# Fitting a minibinder to the arginine-rich face of a VbhA domain

How does a small helical protein hold on to a surface dominated by arginine? Each arginine offers a positive tip for salt bridges and a long stem for packing, so a binder has to deal with charge and shape together. The target is an antitoxin VbhA domain-containing protein from Microbacterium.

Target sequence: MPTLSTRSRALRARLAQATRQNTDPAALAAVRQEFYASTVVDHLASKLAEAPTLTRAQYDELHAVIRRHQLTGGHR

Starting binder sequence: MSKREEEFLNEIESLKEEYKKAKSRGEKLKVIKKMKKLLKKYGKKMSIDILDNLMVDLDKALEDLGLEKEMEEVEKEYEKFYEESRRNQ

The predicted pose of the binder on its target:
């Protein structure tokens, strides 16, 4: 996993505080989901920054991966 | 929260205070080494929610010293424990 964005780091800090405060499990799970989603964005951004400019077809493939997850996705 | 998890959180707080008192890069690096040892030793033994407390302080300390490659390494190790946590649910 790449270094975390400012948003992801803030979300992890919220999770740490919530854990110390014994926050309701459902509320903790919601923040955990936000954190996970934010780290997925971080990972994608890191990979794209390392890549040479993608072709239109390659961008289309990336969009298709995201669209497929939305259509078949688990428990968004 | 278990007694073991409370002891882990107390140790993290102690290391955080040690880091604040450190006056040299060398002293700060010694604290970072202790934090990394905690992650390796206890990563499988604590819930991911408890490990987040360590990661907040470890990540901040590594950033303070500009150790970007080490930040990547510890996040990779954290991700491994995170994935293990999800499989056990």
């Amino acid at each position: 996993m790449p270094t975390l964005s400012t948003r992801s780091r803030a979300l992890r800090a919220r999770l740490a505080q919530a854990t110390r405060q014994n926050t309701d499990p459902a509320a903790l799970a919601a923040v955990r989901q936000e954190f996970y989603a934010s780290t997925v964005v971080d990972h994608l951004a890191s990979k794209l920054a390392e890549a040479p400019t993608l072709t239109r077809a390659q961008y289309d493939e990336l969009h298709a991966v995201i669209r497929r997850h939305q259509l078949t996705g688990g428990h968004r | 929260m278990s007694k073991r998890e409370e002891e882990f959180l107390n140790e993290i707080e102690s290391l955080k205070e040690e880091y604040k008192k450190a006056k040299s890069r060398g002293e700060k690096l010694k604290v970072i080494k202790k934090m990394k040892k905690l992650l390796k030793k206890y990563g499988k033994k604590m819930s991911i929610d408890i490990l987040d407390n360590l990661m907040v302080d470890l990540d901040k300390a590594l950033e303070d010293l500009g150790l970007e490659k080490e930040m990547e390494e510890v996040e990779k190790e954290y991700e491994k424990f995170y994935e293990e946590s999800r499989r056990n649910q």

The target presents Arg9, Arg12, Arg20 and Arg32 on helices, alongside Ala13, Ala16, Thr19, Phe35, Tyr36 and an N-terminal loop. The binder meets them mainly with its third and fourth helices. None of these binders has been made or assayed; structures and binding effects alike are computed.

Every mutation is in the binder, and each candidate is compared with the reference, the best design so far.

## Ile48Tyr + Asp52Lys

Ile48 packs on target Arg32, while Asp52 forms a salt bridge with it and rests against target Arg12 and Ala16. The candidate is a far poorer predicted binder, with no reliable pose. A lysine between two arginines probably meets repulsion, though the bulkier tyrosine may contribute.

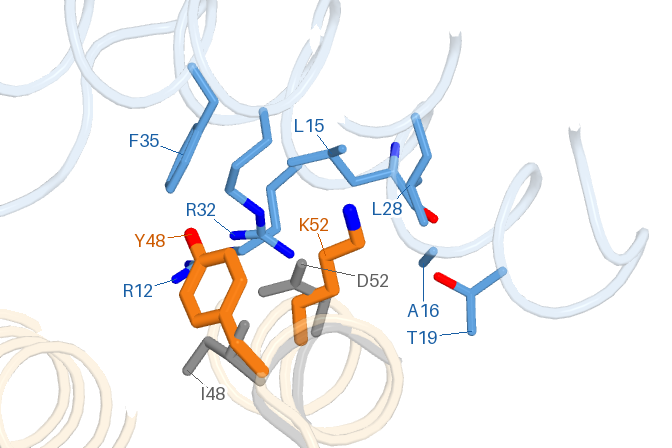
Asp52Lys and Ile48Tyr overlaid on the reference pose near target Arg12 and Arg32, with old side chains gray, new ones orange and target residues blue. Only one of the repeated predictions is pictured each time, with dashes for its possible hydrogen bonds; the discussion ignores those that don't recur across predictions.

## Val56Phe + Lys60Arg + Glu68Tyr

Val56 sits against target Arg12 and Ala13; Lys60 and Glu68 only graze target Arg9 and Thr3, respectively. This combination ranks much lower and cannot be placed with confidence. Phenylalanine may be too large for the valine's space, but the three effects cannot be separated.

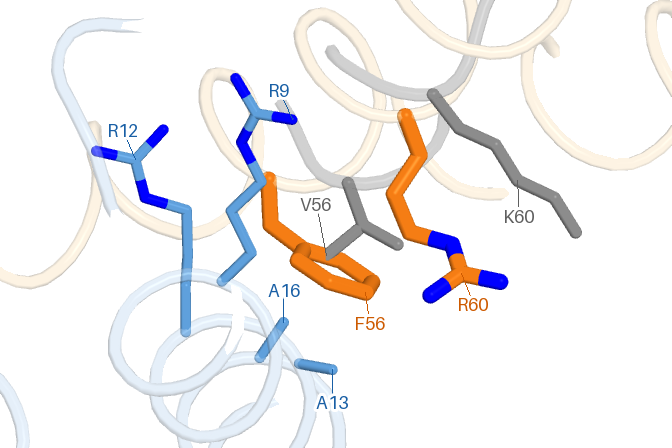
Val56Phe and Lys60Arg beside target Arg9, Arg12 and Ala13.

## Glu68Asp + Met71Leu

Both original residues, on helix 4, just brush target Thr3. These conservative mutations are predicted to impair binding, and the pose becomes uncertain. Such slight contacts do not explain the loss.

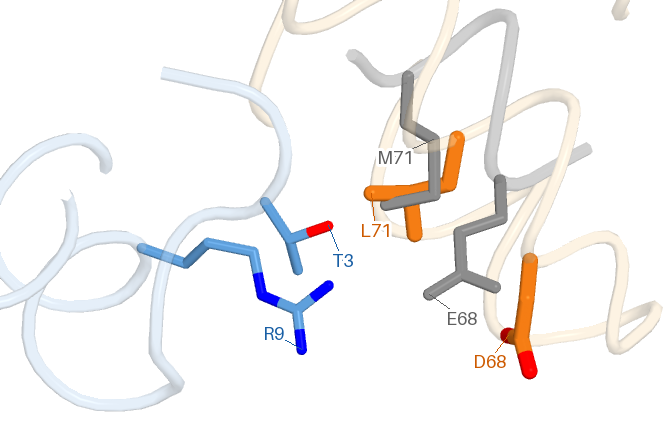
Met71Leu and Glu68Asp near target Thr3 and Arg9.

## Glu13Arg + Asn53Glu

Glu13, on helix 1, lies at the edge of target Arg20. Asn53 hydrogen-bonds to that arginine and packs against it and target Ala16. The candidate ranks far lower, without a dependable pose. The new arginine could repel target Arg20, and glutamate may fit the asparagine's niche badly.

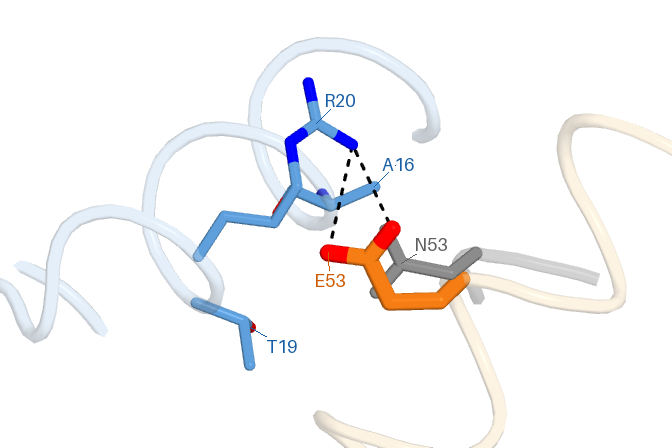
Asn53Glu beside target Ala16, Thr19 and Arg20.

## Glu63Arg + Glu68Gly

Glu63 forms a salt bridge with target Arg9, and Glu68 grazes target Thr3. The result is a poorer predicted binder. Arg63 now packs against the like-charged target Arg9, while Gly68 makes no steady contact. Binder Glu72 gains a hydrogen bond to target Thr3, but binder residues 48, 49 and 52 lose contacts with target Thr19 and Arg32. Repulsion may be shifting the whole interface.

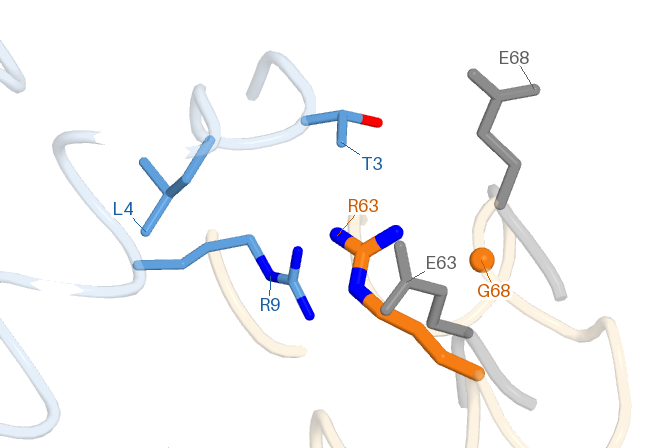
Glu63Arg and Glu68Gly near target Thr3, Leu4 and Arg9.

## Tyr78Trp + Glu79Lys

Tyr78 hydrogen-bonds to target Arg32 and packs on target Phe35. Glu79 touches target Met1 and hydrogen-bonds to its backbone. The pair ranks lower, and no convincing pose emerges. The larger ring may fit poorly, or the lysine may be unwelcome near the target's positive N-terminus.

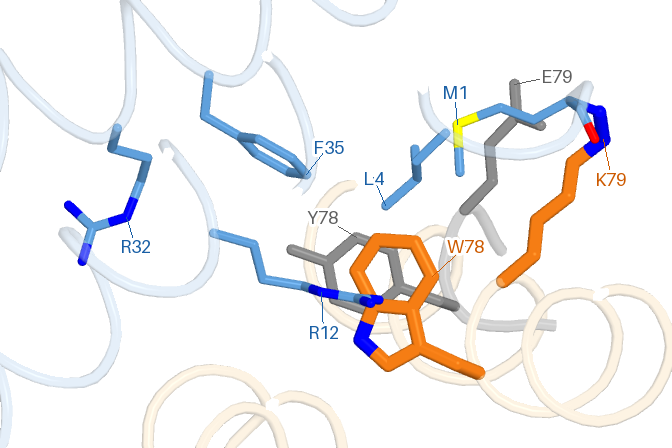
Tyr78Trp and Glu79Lys near target Met1, Arg32 and Phe35.

## Asn53Glu + Glu68Gln

Asn53 engages target Ala16 and Arg20, while Glu68 skims target Thr3. Binding is predicted to be severely impaired, and the pose is unresolved. Asn53Glu has now accompanied large losses with different partners, suggesting that a short neutral amide suits this spot better than a longer acid, even beside an arginine.

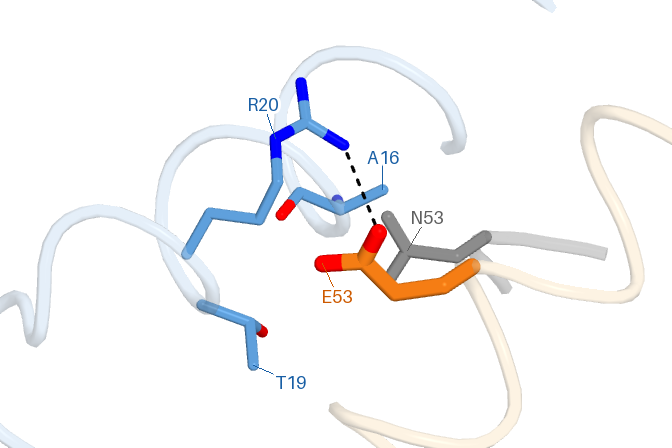
Asn53Glu with target Ala16, Thr19 and Arg20.

## Asp49Glu + Glu68Asp + Tyr78His

Asp49 forms a salt bridge with target Arg32, packs on target Thr19 and Leu28, and makes a backbone hydrogen bond with the threonine. Tyr78 contacts target Arg32 and Phe35, and Glu68 is marginal. The candidate ranks much lower, with no trustworthy pose. Lengthening the acid and shrinking the ring could each disturb the arrangement around target Arg32.

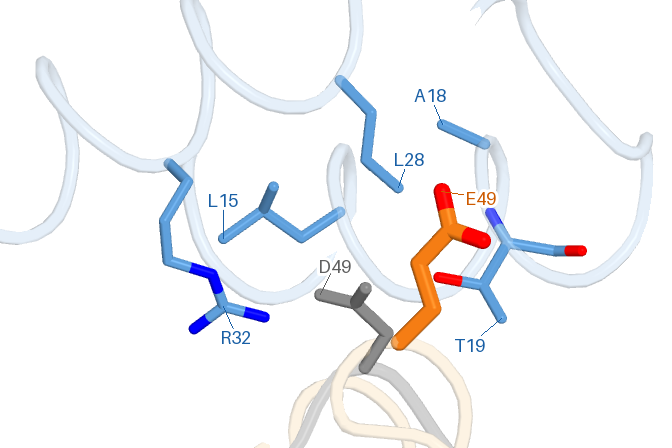
Asp49Glu overlaid on the reference pose near target Thr19, Leu28 and Arg32.

## Glu13Asp + Ile50Val

Glu13 grazes target Arg20, and Ile50 packs on target Thr19. This candidate is a better predicted binder and becomes the reference. Asp13 forms a salt bridge with target Arg20, while Val50 retains only a light touch on the threonine. The shorter acid seems to place its charge better, although the valine's share is unknown.

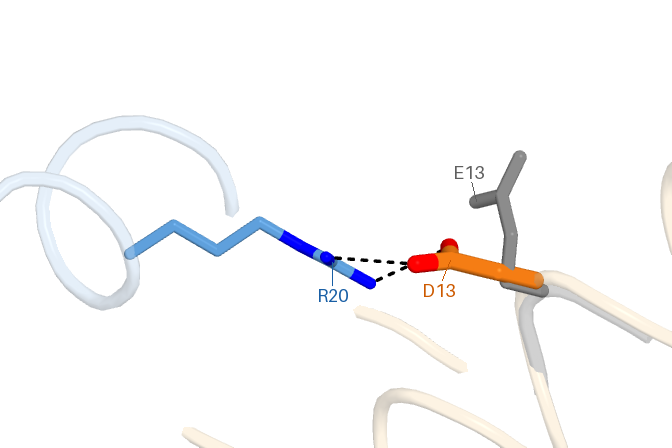
Glu13Asp beside target Arg20.

## Leu9Tyr + Asp52Asn + Glu79Gly

Leu9 packs on target Arg20 and Glu79 on target Met1; Asp52 lies against target Arg12 and Ala16 and pairs with target Arg32. Together the mutations are predicted to improve binding, and all three are carried forward.

Tyr9 still packs on target Arg20, and Asn52 keeps its packing without the salt bridge, which is evidently dispensable here. Gly79 hardly reaches target Met1, but binder Tyr78 and Tyr82 now pack on it, perhaps using the vacated space. Tyr78 also trades target Phe35 for Arg12, while binder Asn53 loses its hydrogen bond to target Arg20 and Val56 its contact with target Arg12. No single mutation can take the credit.

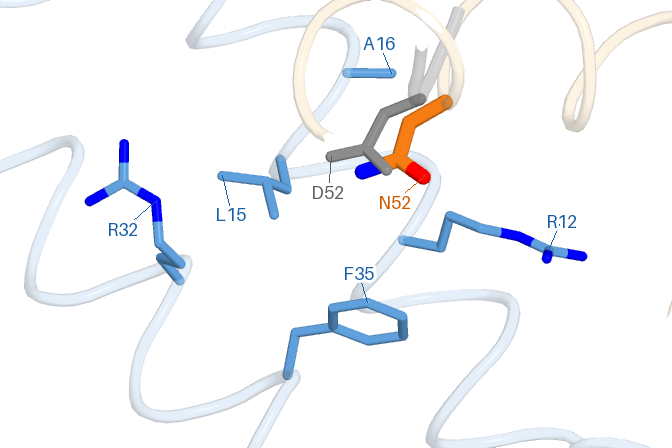
Asp52Asn among target Arg12, Ala16 and Arg32.

## Asp59Leu + Gln89Tyr

In this reference Asp59 forms a salt bridge with target Arg12, and the terminal Gln89 brushes target Tyr36. The candidate is a much poorer predicted binder and has no well-defined pose. Leucine cannot balance the arginine's charge, a plausible cause, though the tyrosine may also matter.

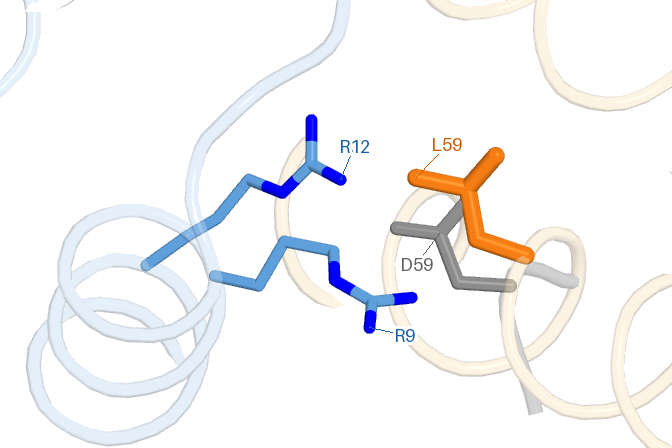
Asp59Leu overlaid on the reference pose near target Arg9 and Arg12.

## Ile48Met + Glu63Ala

Ile48 now only grazes target Tyr36, while Glu63 pairs with target Arg9. The ranking is essentially unchanged, so the reference stays. Neither new residue makes steady contact, and binder Glu75 slips off target Leu4. Position 63 apparently tolerates losing its charge better than reversing it.

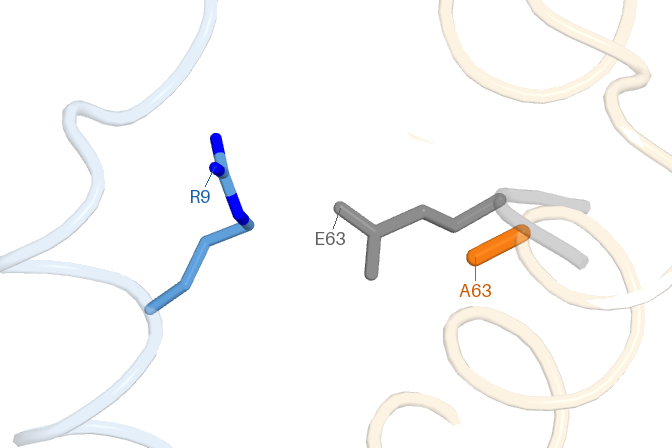
Glu63Ala beside target Arg9.

## Tyr9Gln + Gln89Tyr

Tyr9 rests on target Arg20, and Gln89 lightly touches target Tyr36. The candidate ranks far lower. Gln9 scarcely reaches the arginine and Tyr89 finds no steady partner. Binder Glu83 gains packing on target Met1, but Asn52 and Asn53 lose contacts with target Ala16, and Glu63 loses its salt bridge. Packing at position 9 may steady the interface, yet Gln89Tyr is common to this loss and the earlier one.

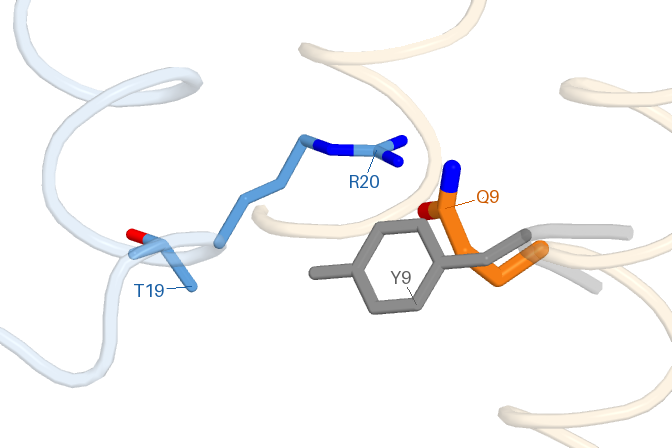
Tyr9Gln near target Thr19 and Arg20.

## Tyr82Phe + Glu83Phe

Tyr82 packs on target Met1, Phe35, Tyr36 and Thr39, hydrogen-bonding to the last; Glu83 grazes target His43. Predicted binding stays about level, and neither mutation is kept. Phe82 loses target Thr39 but holds the other three, while Phe83 just brushes target Met1. The ring at 82 seems to matter more than its hydroxyl.

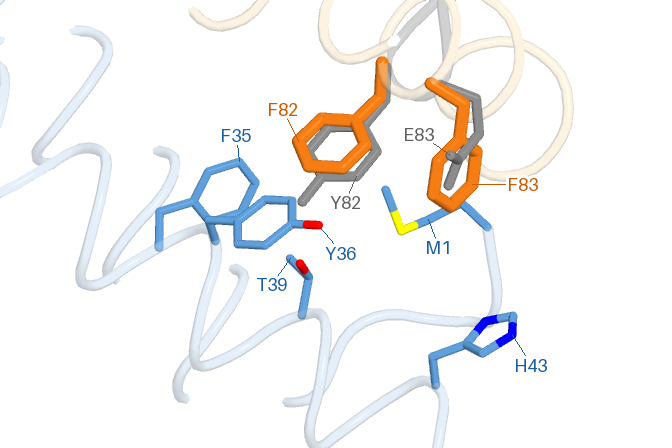
Tyr82Phe and Glu83Phe near target Met1, Phe35, Tyr36, Thr39 and His43.

## Glu72Ala + Glu75Asp

Glu72 skims target Thr3, while Glu75 packs on target Leu4 and pairs with target Arg12. The candidate ranks higher and becomes the reference. Ala72 remains peripheral, but Asp75 bridges target Arg9 and Arg12, packs on Thr3 and Leu4, and hydrogen-bonds to the Leu4 backbone. Binder Met71 gains packing on target Arg9 and Tyr78 regains target Phe35, although Glu63 loses its salt bridge. The shorter acid probably lets the target's loop settle closer, possibly helped by the alanine.

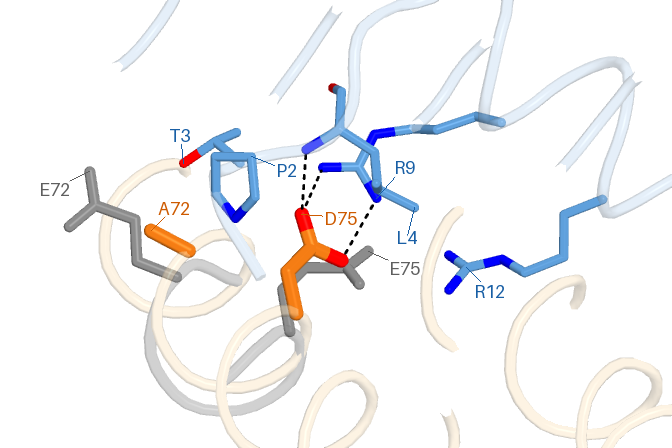
Glu75Asp and Glu72Ala near target Thr3, Leu4, Arg9 and Arg12.

## Met71Ala + Tyr82Phe + Arg86Val

Met71 packs on target Arg9, Arg86 on target Tyr36, and Tyr82 on target Met1, Phe35 and Tyr36. These mutations are predicted to impair binding. Ala71 loses contact, Val86 nearly does, and binder Asp75 no longer packs on the target's loop. Phe82 keeps its partners and adds target Thr39. Since it was tolerated before, the two shortened side chains are likelier causes.

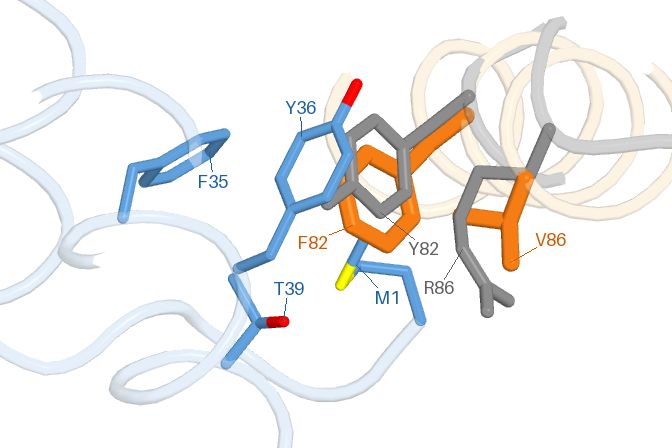
Tyr82Phe and Arg86Val near target Met1, Phe35, Tyr36 and Thr39.

## Glu63Ala + Tyr78Glu

Glu63 now only brushes target Arg9, whereas Tyr78 packs on target Met1, Arg12 and Phe35. This is a far poorer predicted binder. Ala63 makes no steady contact. Glu78 forms a salt bridge with target Arg12, and binder Val56 gains packing there, but Met55, Met71 and Tyr82 each lose a contact. Glu63Ala was tolerated earlier, so the missing ring is the likely cause, and an ion pair apparently cannot replace it.

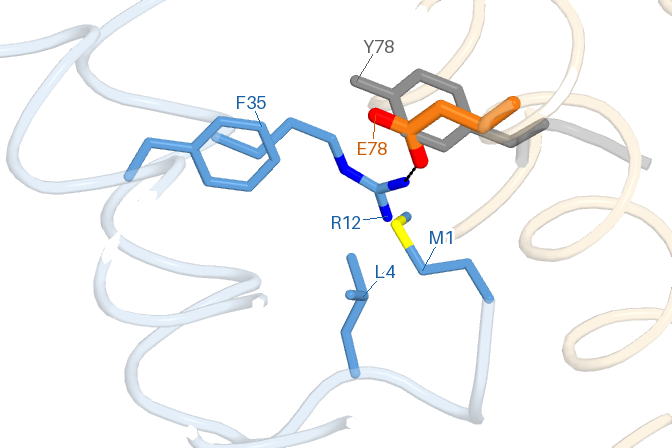
Tyr78Glu among target Met1, Arg12 and Phe35.

## Arg4Lys + Phe81Tyr

Neither binder Arg4 nor Phe81 makes steady contact with the target. The candidate ranks about the same, and the reference stands. The replacements make no steady contact either, as expected for conservative changes outside the interface.

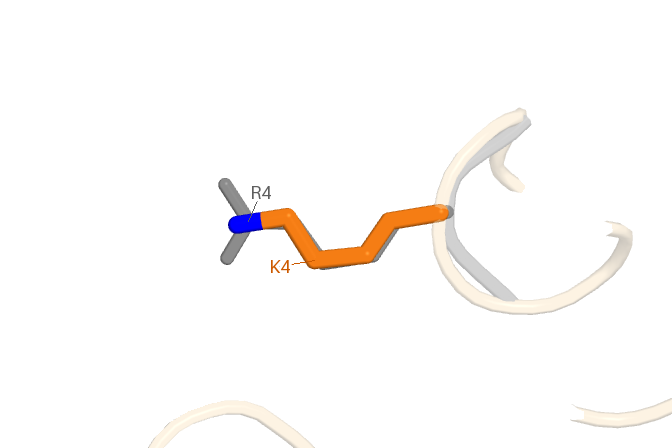
Arg4Lys, with no target residue close enough to draw.

## The resulting binder

The best design carries Leu9Tyr + Glu13Asp + Ile50Val + Asp52Asn + Glu72Ala + Glu75Asp + Glu79Gly. It ranks far higher than the start, and its interface is modelled with confidence.

Final binder sequence: MSKREEEFYNEIDSLKEEYKKAKSRGEKLKVIKKMKKLLKKYGKKMSIDVLNNLMVDLDKALEDLGLEKEMAEVDKEYGKFYEESRRNQ

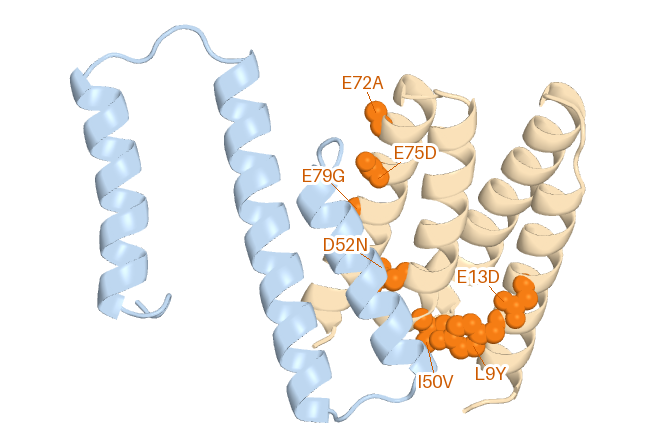
The final complex, with the target pale blue, the binder pale orange and side chains that differ from the start as orange spheres.

## What this target wants

The predictions favor short, well-placed acids: binder Asp59 and Asp75 against target Arg9 and Arg12, Asp13 against target Arg20, and Asp49 against target Arg32. Near target Ala13 and Ala16 they favor compact neutral residues, namely binder Asn52, Asn53 and Val56.

Packing matters as well. Binder Tyr9, Met55 and Met71 lie against target arginines, Tyr78 and an aromatic ring at 82 cover target Met1 and Phe35, and Arg86 rests on target Tyr36.

The predictions disfavor positive charge at binder positions 13, 52 and 63, glutamate at 53, bulk at 56, tyrosine at 89, and removing the acid at 59 or the tyrosine at 78. Because mutations always came in groups, these preferences are inferences. Overall, the modelled interface prefers acids that reach the arginines without giving up the packing around them.